Biochemist: The target is a thioredoxin family protein from Sulfuricurvum sp., with this sequence: MFKYFVGLVCGVSLFAANIEVTSYDNVKKAIKNSSKYSVVVLGNDPCPFCKITMESVKKLDQKYNEKAQFFYINLDFNEEARSDYSVFATPNVLFFSADGKLLEQKIGGLNEIGFAKKIDSFGSK

The starting minibinder is: QKKLRKKRKLMRAFFRAFRRIMRKNVKAFRNIFKNPGKDGKNLEEIYAEMFEAFSSILSIHMSFYEIFFKR

All structures and binding effects here are computed estimates, untested by experiment.

Should I expect E to H at binder position 49, with F to K at 51, to leave binding intact or change it?

Structural biologist: Change it for the worse, by prediction. Neither design has a reliable placement on the target, so contacts cannot say why. The starting design remains the parent, our best so far.

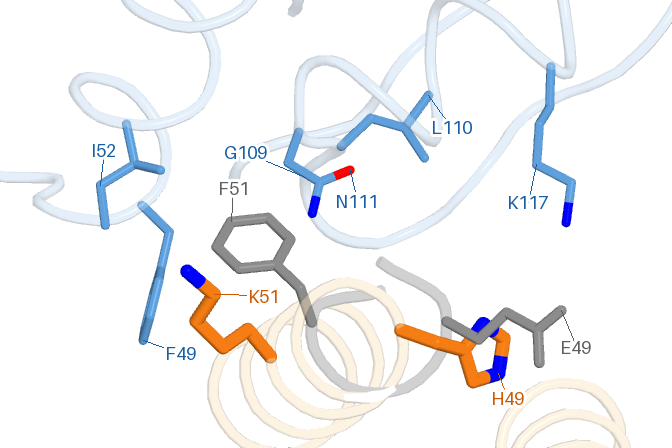
Binder mutations F to K at 51 and E to H at 49 near target F49, I52 and K117, with old side chains gray, new ones orange and target residues blue. Dashes in these pictures mark polar contacts in a single prediction; a bond that most other predictions lack is treated as absent in the text.

Biochemist: Does it bind better with A to T at position 17 and E to D at 49?

Structural biologist: Yes, it is predicted to, and a credible complex emerges. T17, in the binder's first helix, rests against target loop residue F88, while D49, in the second, forms a salt bridge with target K117. Either could be responsible, and both enter the new parent.

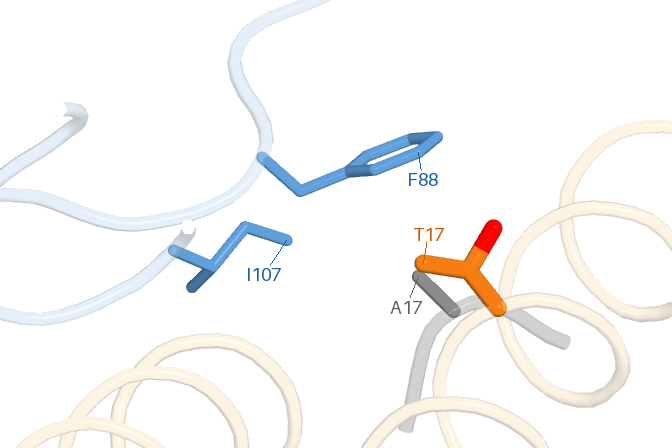
A to T at binder position 17, beside target F88 and I107.

Biochemist: What is the expected outcome of Y to L at position 65?

Structural biologist: Probably improved binding, so leucine is kept. Neither side chain at this second-helix position holds a steady contact with the target, leaving the gain unexplained.

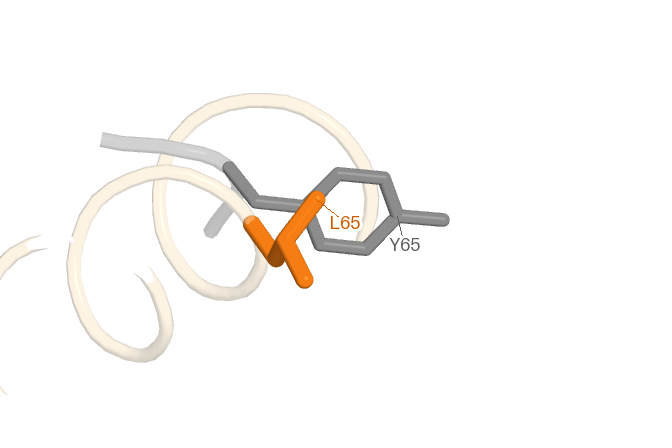
Y to L at binder position 65, with no target residue nearby.

Biochemist: Tell me what A to E at position 13, with K to Q at 24, does to affinity.

Structural biologist: It lowers predicted affinity. In the first helix, A13 lies against target F88, and glutamate loses that contact, while position 24 stays disengaged. The lost packing may matter, but this variant cannot separate the mutations.

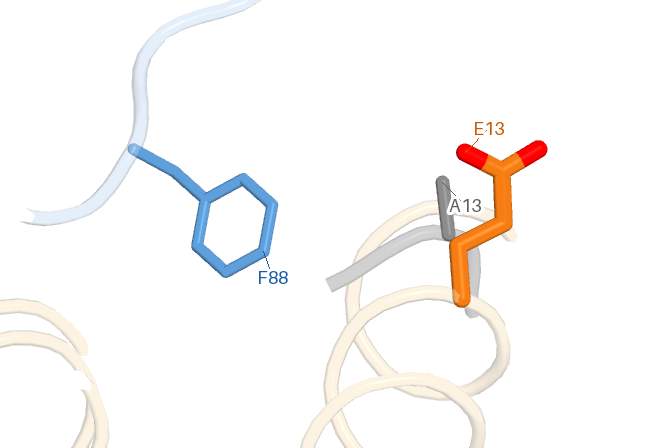
A to E at binder position 13, beside target F88.

Biochemist: Is it correct that F to Y at position 14, with S to H at 56, outperforms the parent?

Structural biologist: No, it is predicted to underperform. Binder Y14 still meets target F88 and adds a hydrogen bond to its backbone. But H56 merely leans on target I107, where serine hydrogen-bonds to that residue's backbone and to target K106. Binder T17, I21 and F54 also lose packing, so perhaps the larger side chains disturb the fit.

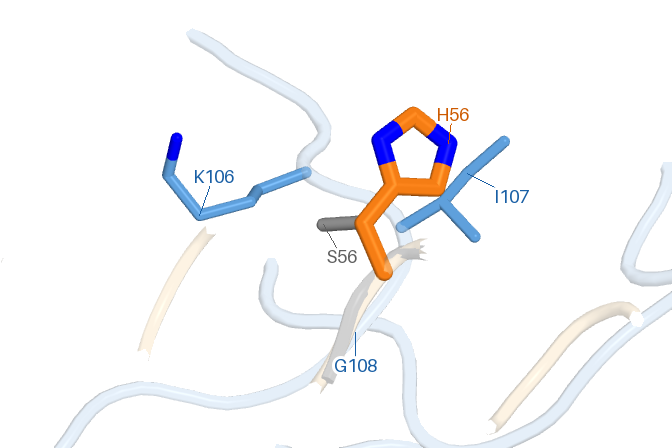
S to H at binder position 56, beside target K106, I107 and G108.

Biochemist: Would K to V at position 41, with F to M at 54, raise or lower binding?

Structural biologist: Lower it, the predictions say. Replacing K41 in the binder's loop removes a positive charge near target K117, which ought to help. However, M54 loses phenylalanine's contact with target F49, and binder S55 stops touching target G109. Those losses may outweigh any relief.

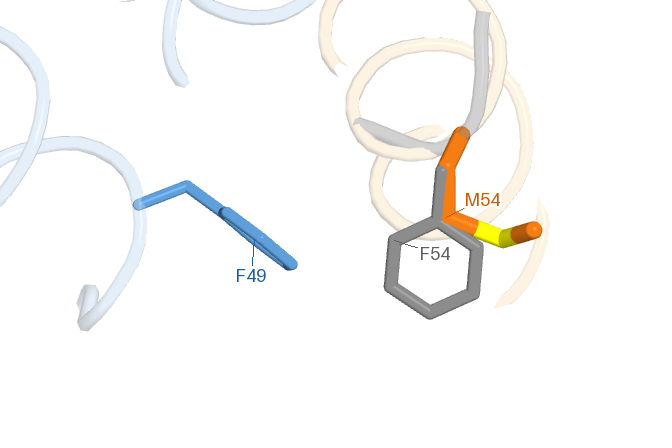
F to M at binder position 54, beside target F49.

Biochemist: Should I expect T to M at position 17 to change binding?

Structural biologist: Yes, for the worse in the model. Methionine still reaches target F88, but binder I21 loses target I107 and binder F54 loses target F49. The longer side chain may nudge the helices out of position.

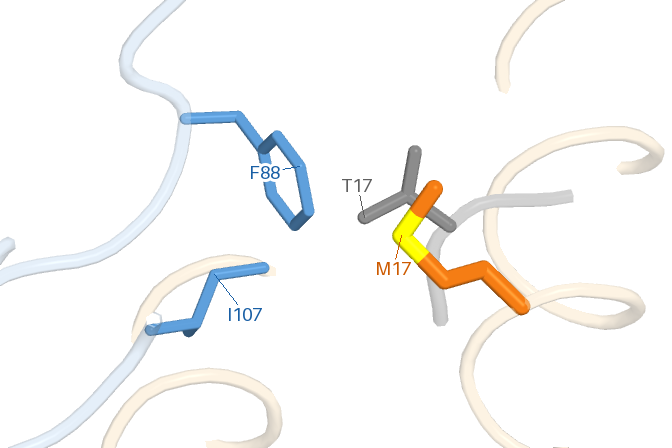
T to M at binder position 17, beside target F88 and I107.

Biochemist: Is binding better with K to M at position 41 and E to F at 44?

Structural biologist: No, it is predicted to be far worse. In the parent, K41 sits near the like-charged target K117, and E44 rests on target I113. An aromatic ring might seem suited to isoleucine, yet the variant has no dependable bound arrangement, so I cannot assign a cause.

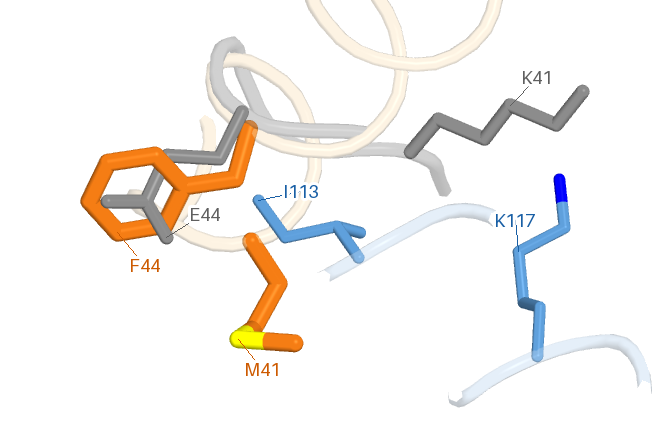
E to F at binder position 44 and K to M at 41, beside target I113 and K117.

Biochemist: What outcome is expected from I to A at position 21 with K to Q at 24?

Structural biologist: Better predicted binding, making this the new parent. A21 only grazes target I107, where isoleucine packs. But the previously idle position 24 now lies against target K106 and hydrogen-bonds to the I107 backbone, and binder T17, R20 and S56 also settle onto I107. Since glutamine makes no steady contact in the earlier variant retaining I21, the smaller alanine may let the helix approach this target strand.

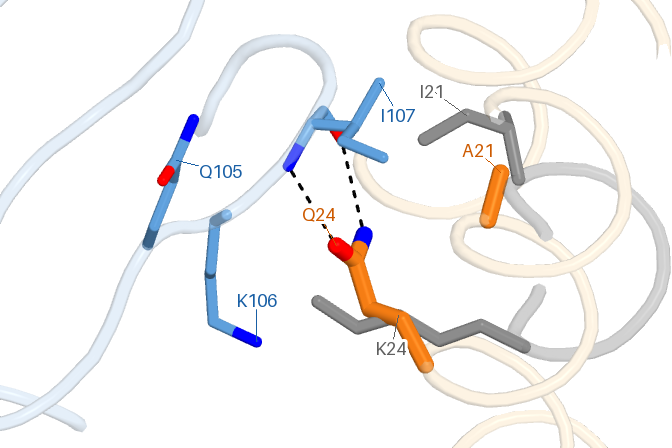
K to Q at binder position 24 and I to A at 21 near target Q105, K106 and I107, with the old binder overlaid on the new pose.

Biochemist: What does A to S at position 48 do to affinity?

Structural biologist: It leaves computed affinity about the same, so alanine stays. Serine keeps the contact with target I113 and adds hydrogen bonds to target N111 and the G114 backbone. These may only repay the cost of taking the hydroxyl out of water.

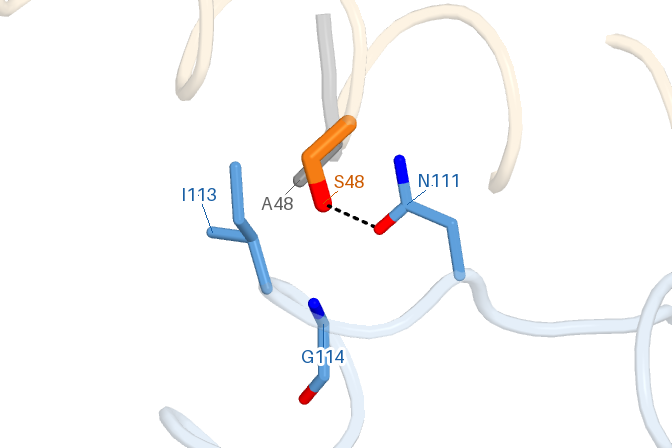
A to S at binder position 48, beside target N111, I113 and G114.

Biochemist: Does the variant with F to L at position 51 outperform the parent?

Structural biologist: No, its predicted binding is far weaker. From the second helix, F51 nestles among target F49, I52, G109, L110 and N111. Leucine holds none of those contacts, suggesting that this site needs the ring's reach and shape as well as hydrophobicity.

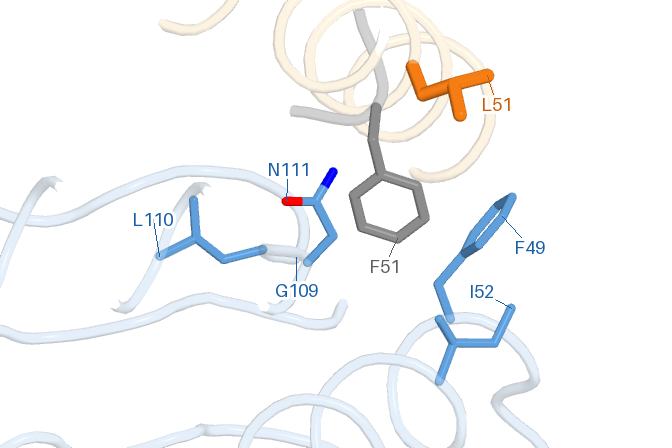
F to L at binder position 51, among target F49, I52, G109, L110 and N111.

Biochemist: Would A to E at position 13, with K to N at 38, raise or lower binding?

Structural biologist: Neither; modelled binding is about level, and the parent stays. Loop position 38 has no steady target contact either way. This time E13 preserves alanine's packing against target F88, so glutamate's effect here may depend on the surrounding sequence.

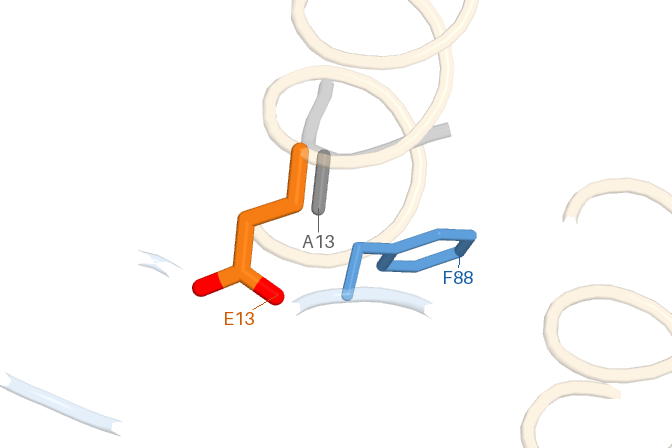
A to E at binder position 13, next to target F88.

Biochemist: Should Q to L at position 24 leave binding intact or change it?

Structural biologist: Change it, with a large predicted loss. Glutamine touches target K106 and hydrogen-bonds to the backbone of target I107, whereas the leucine variant cannot be placed reliably. Leucine's side chain cannot form that bond, which suggests the amide anchors this parent.

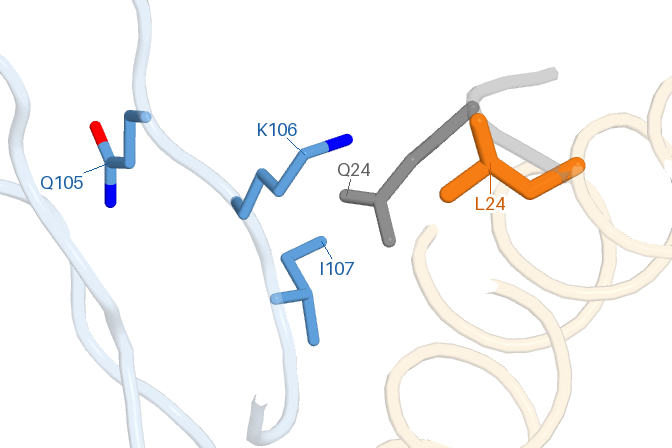
Q to L at binder position 24 near target Q105, K106 and I107, with the variant overlaid on the parent's pose.

Biochemist: Does it bind better with L to D at position 58?

Structural biologist: No, worse, according to the prediction. Both residues contact target F49, but a carboxylate beside an aromatic ring probably sheds water at a cost. Binder L10 and I60 also lose target F88, and binder K41 again approaches the like charge of target K117.

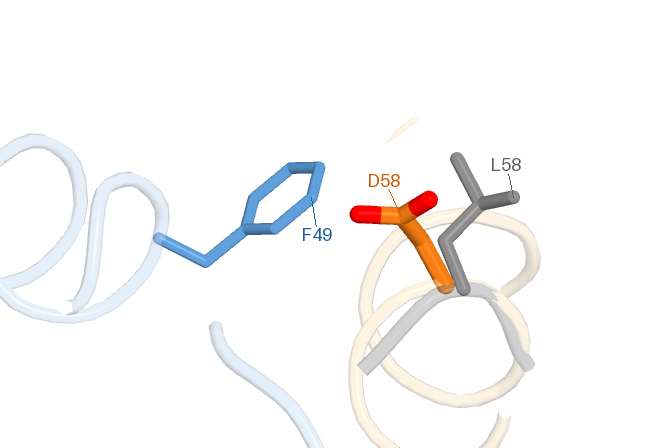
L to D at binder position 58, beside target F49.

Biochemist: What should I expect from F to T at position 51?

Structural biologist: Expect diminished binding. Like leucine, threonine loses all the ring's contacts, probably because it cannot fill the site. Binder E52 also loses its salt bridge to target K106, though it gains a hydrogen bond to the target's N111 backbone. The contacts do not clearly explain why leucine fares worse.

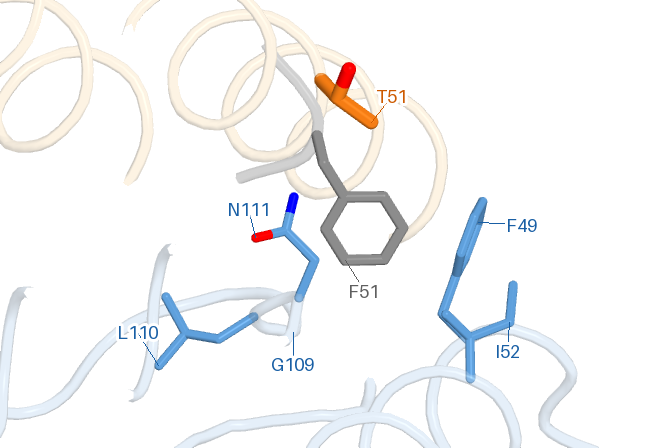
F to T at binder position 51, among target F49, I52, G109, L110 and N111.

Biochemist: Tell me how R to E at position 20 affects affinity.

Structural biologist: It raises predicted affinity, and glutamate joins the parent. Both side chains rest on target I107, but now binder A21 does too, and Q24 exchanges its packing against target K106 for a hydrogen bond to the target's Q105 backbone. Glutamate forms no salt bridge, so the benefit may come from better seating along the strand.

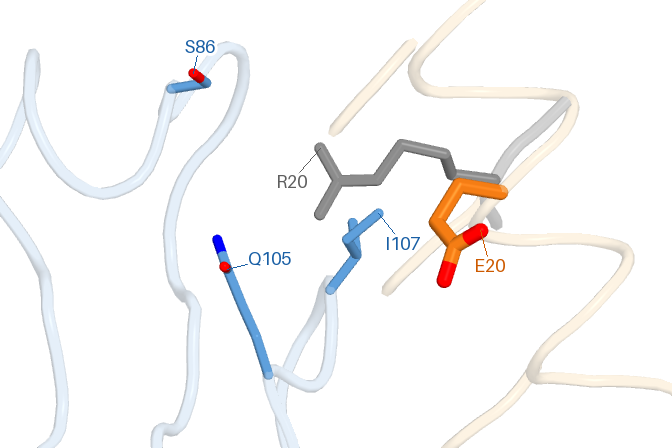
R to E at binder position 20, beside target S86, Q105 and I107.

Biochemist: Is it fair to say that F to L at position 14 outperforms the parent?

Structural biologist: No, it is predicted to fall far short. Leucine still touches target F88, but binder T17, I60 and S63 stop packing there. The phenylalanine may organize a cluster from both helices around that target ring.

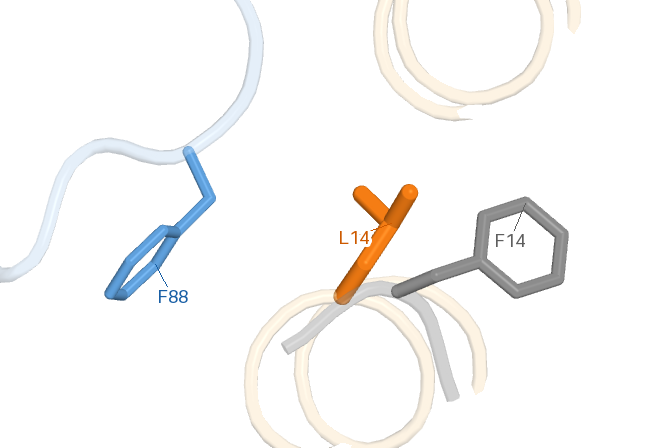
F to L at binder position 14, beside target F88.

Biochemist: Would L to I at position 10 raise or lower binding?

Structural biologist: Neither is expected, so leucine stays. Isoleucine only brushes target F88, where leucine packs, but binder F64 now meets that ring and may compensate.

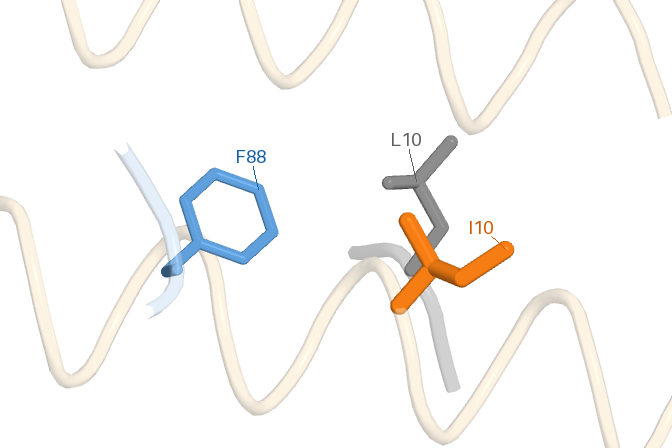
L to I at binder position 10, beside target F88.

Biochemist: Which design is best overall?

Structural biologist: The parent carrying T17, E20, A21, Q24, D49 and L65. It is predicted to bind far better than the start, with a confidently modelled interface. Its sequence is: QKKLRKKRKLMRAFFRTFREAMRQNVKAFRNIFKNPGKDGKNLEEIYADMFEAFSSILSIHMSFLEIFFKR

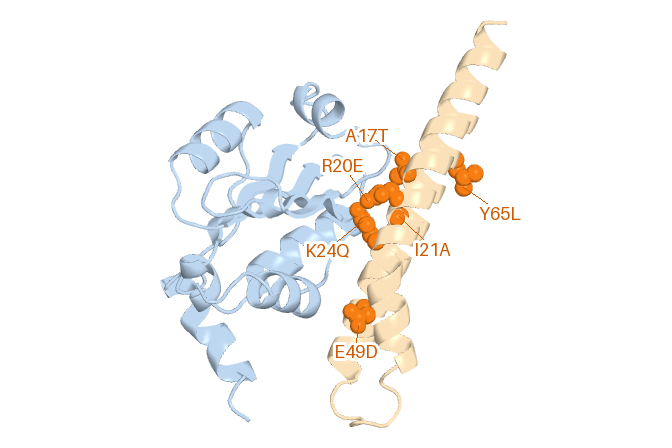
The whole final complex, with the target pale blue, the binder pale orange and side chains that differ from the start as orange spheres.

Biochemist: What does this target want from a binder?

Structural biologist: The predictions favor phenylalanine at binder position 51, lodged between target F49, I52 and the loop from G109 to N111, and another at 14, within the cluster around target F88. Along the target strand from Q105 to I107, they favor glutamine at 24 for backbone hydrogen bonds, paired with a small alanine at 21. Nearby, glutamate is preferred to arginine at 20, and compact threonine to methionine at 17. Binder L58 gives target F49 a nonpolar partner, and binder D49 pairs with target K117, though its contribution is never isolated.

They argue against smaller aliphatic replacements for either ring, a hydrophobic substitute for the amide at 24, and a negative charge at 58. An extra hydrogen bond, as at 48, need not improve predicted binding, so judge each mutation also by the contacts its neighbors gain or lose.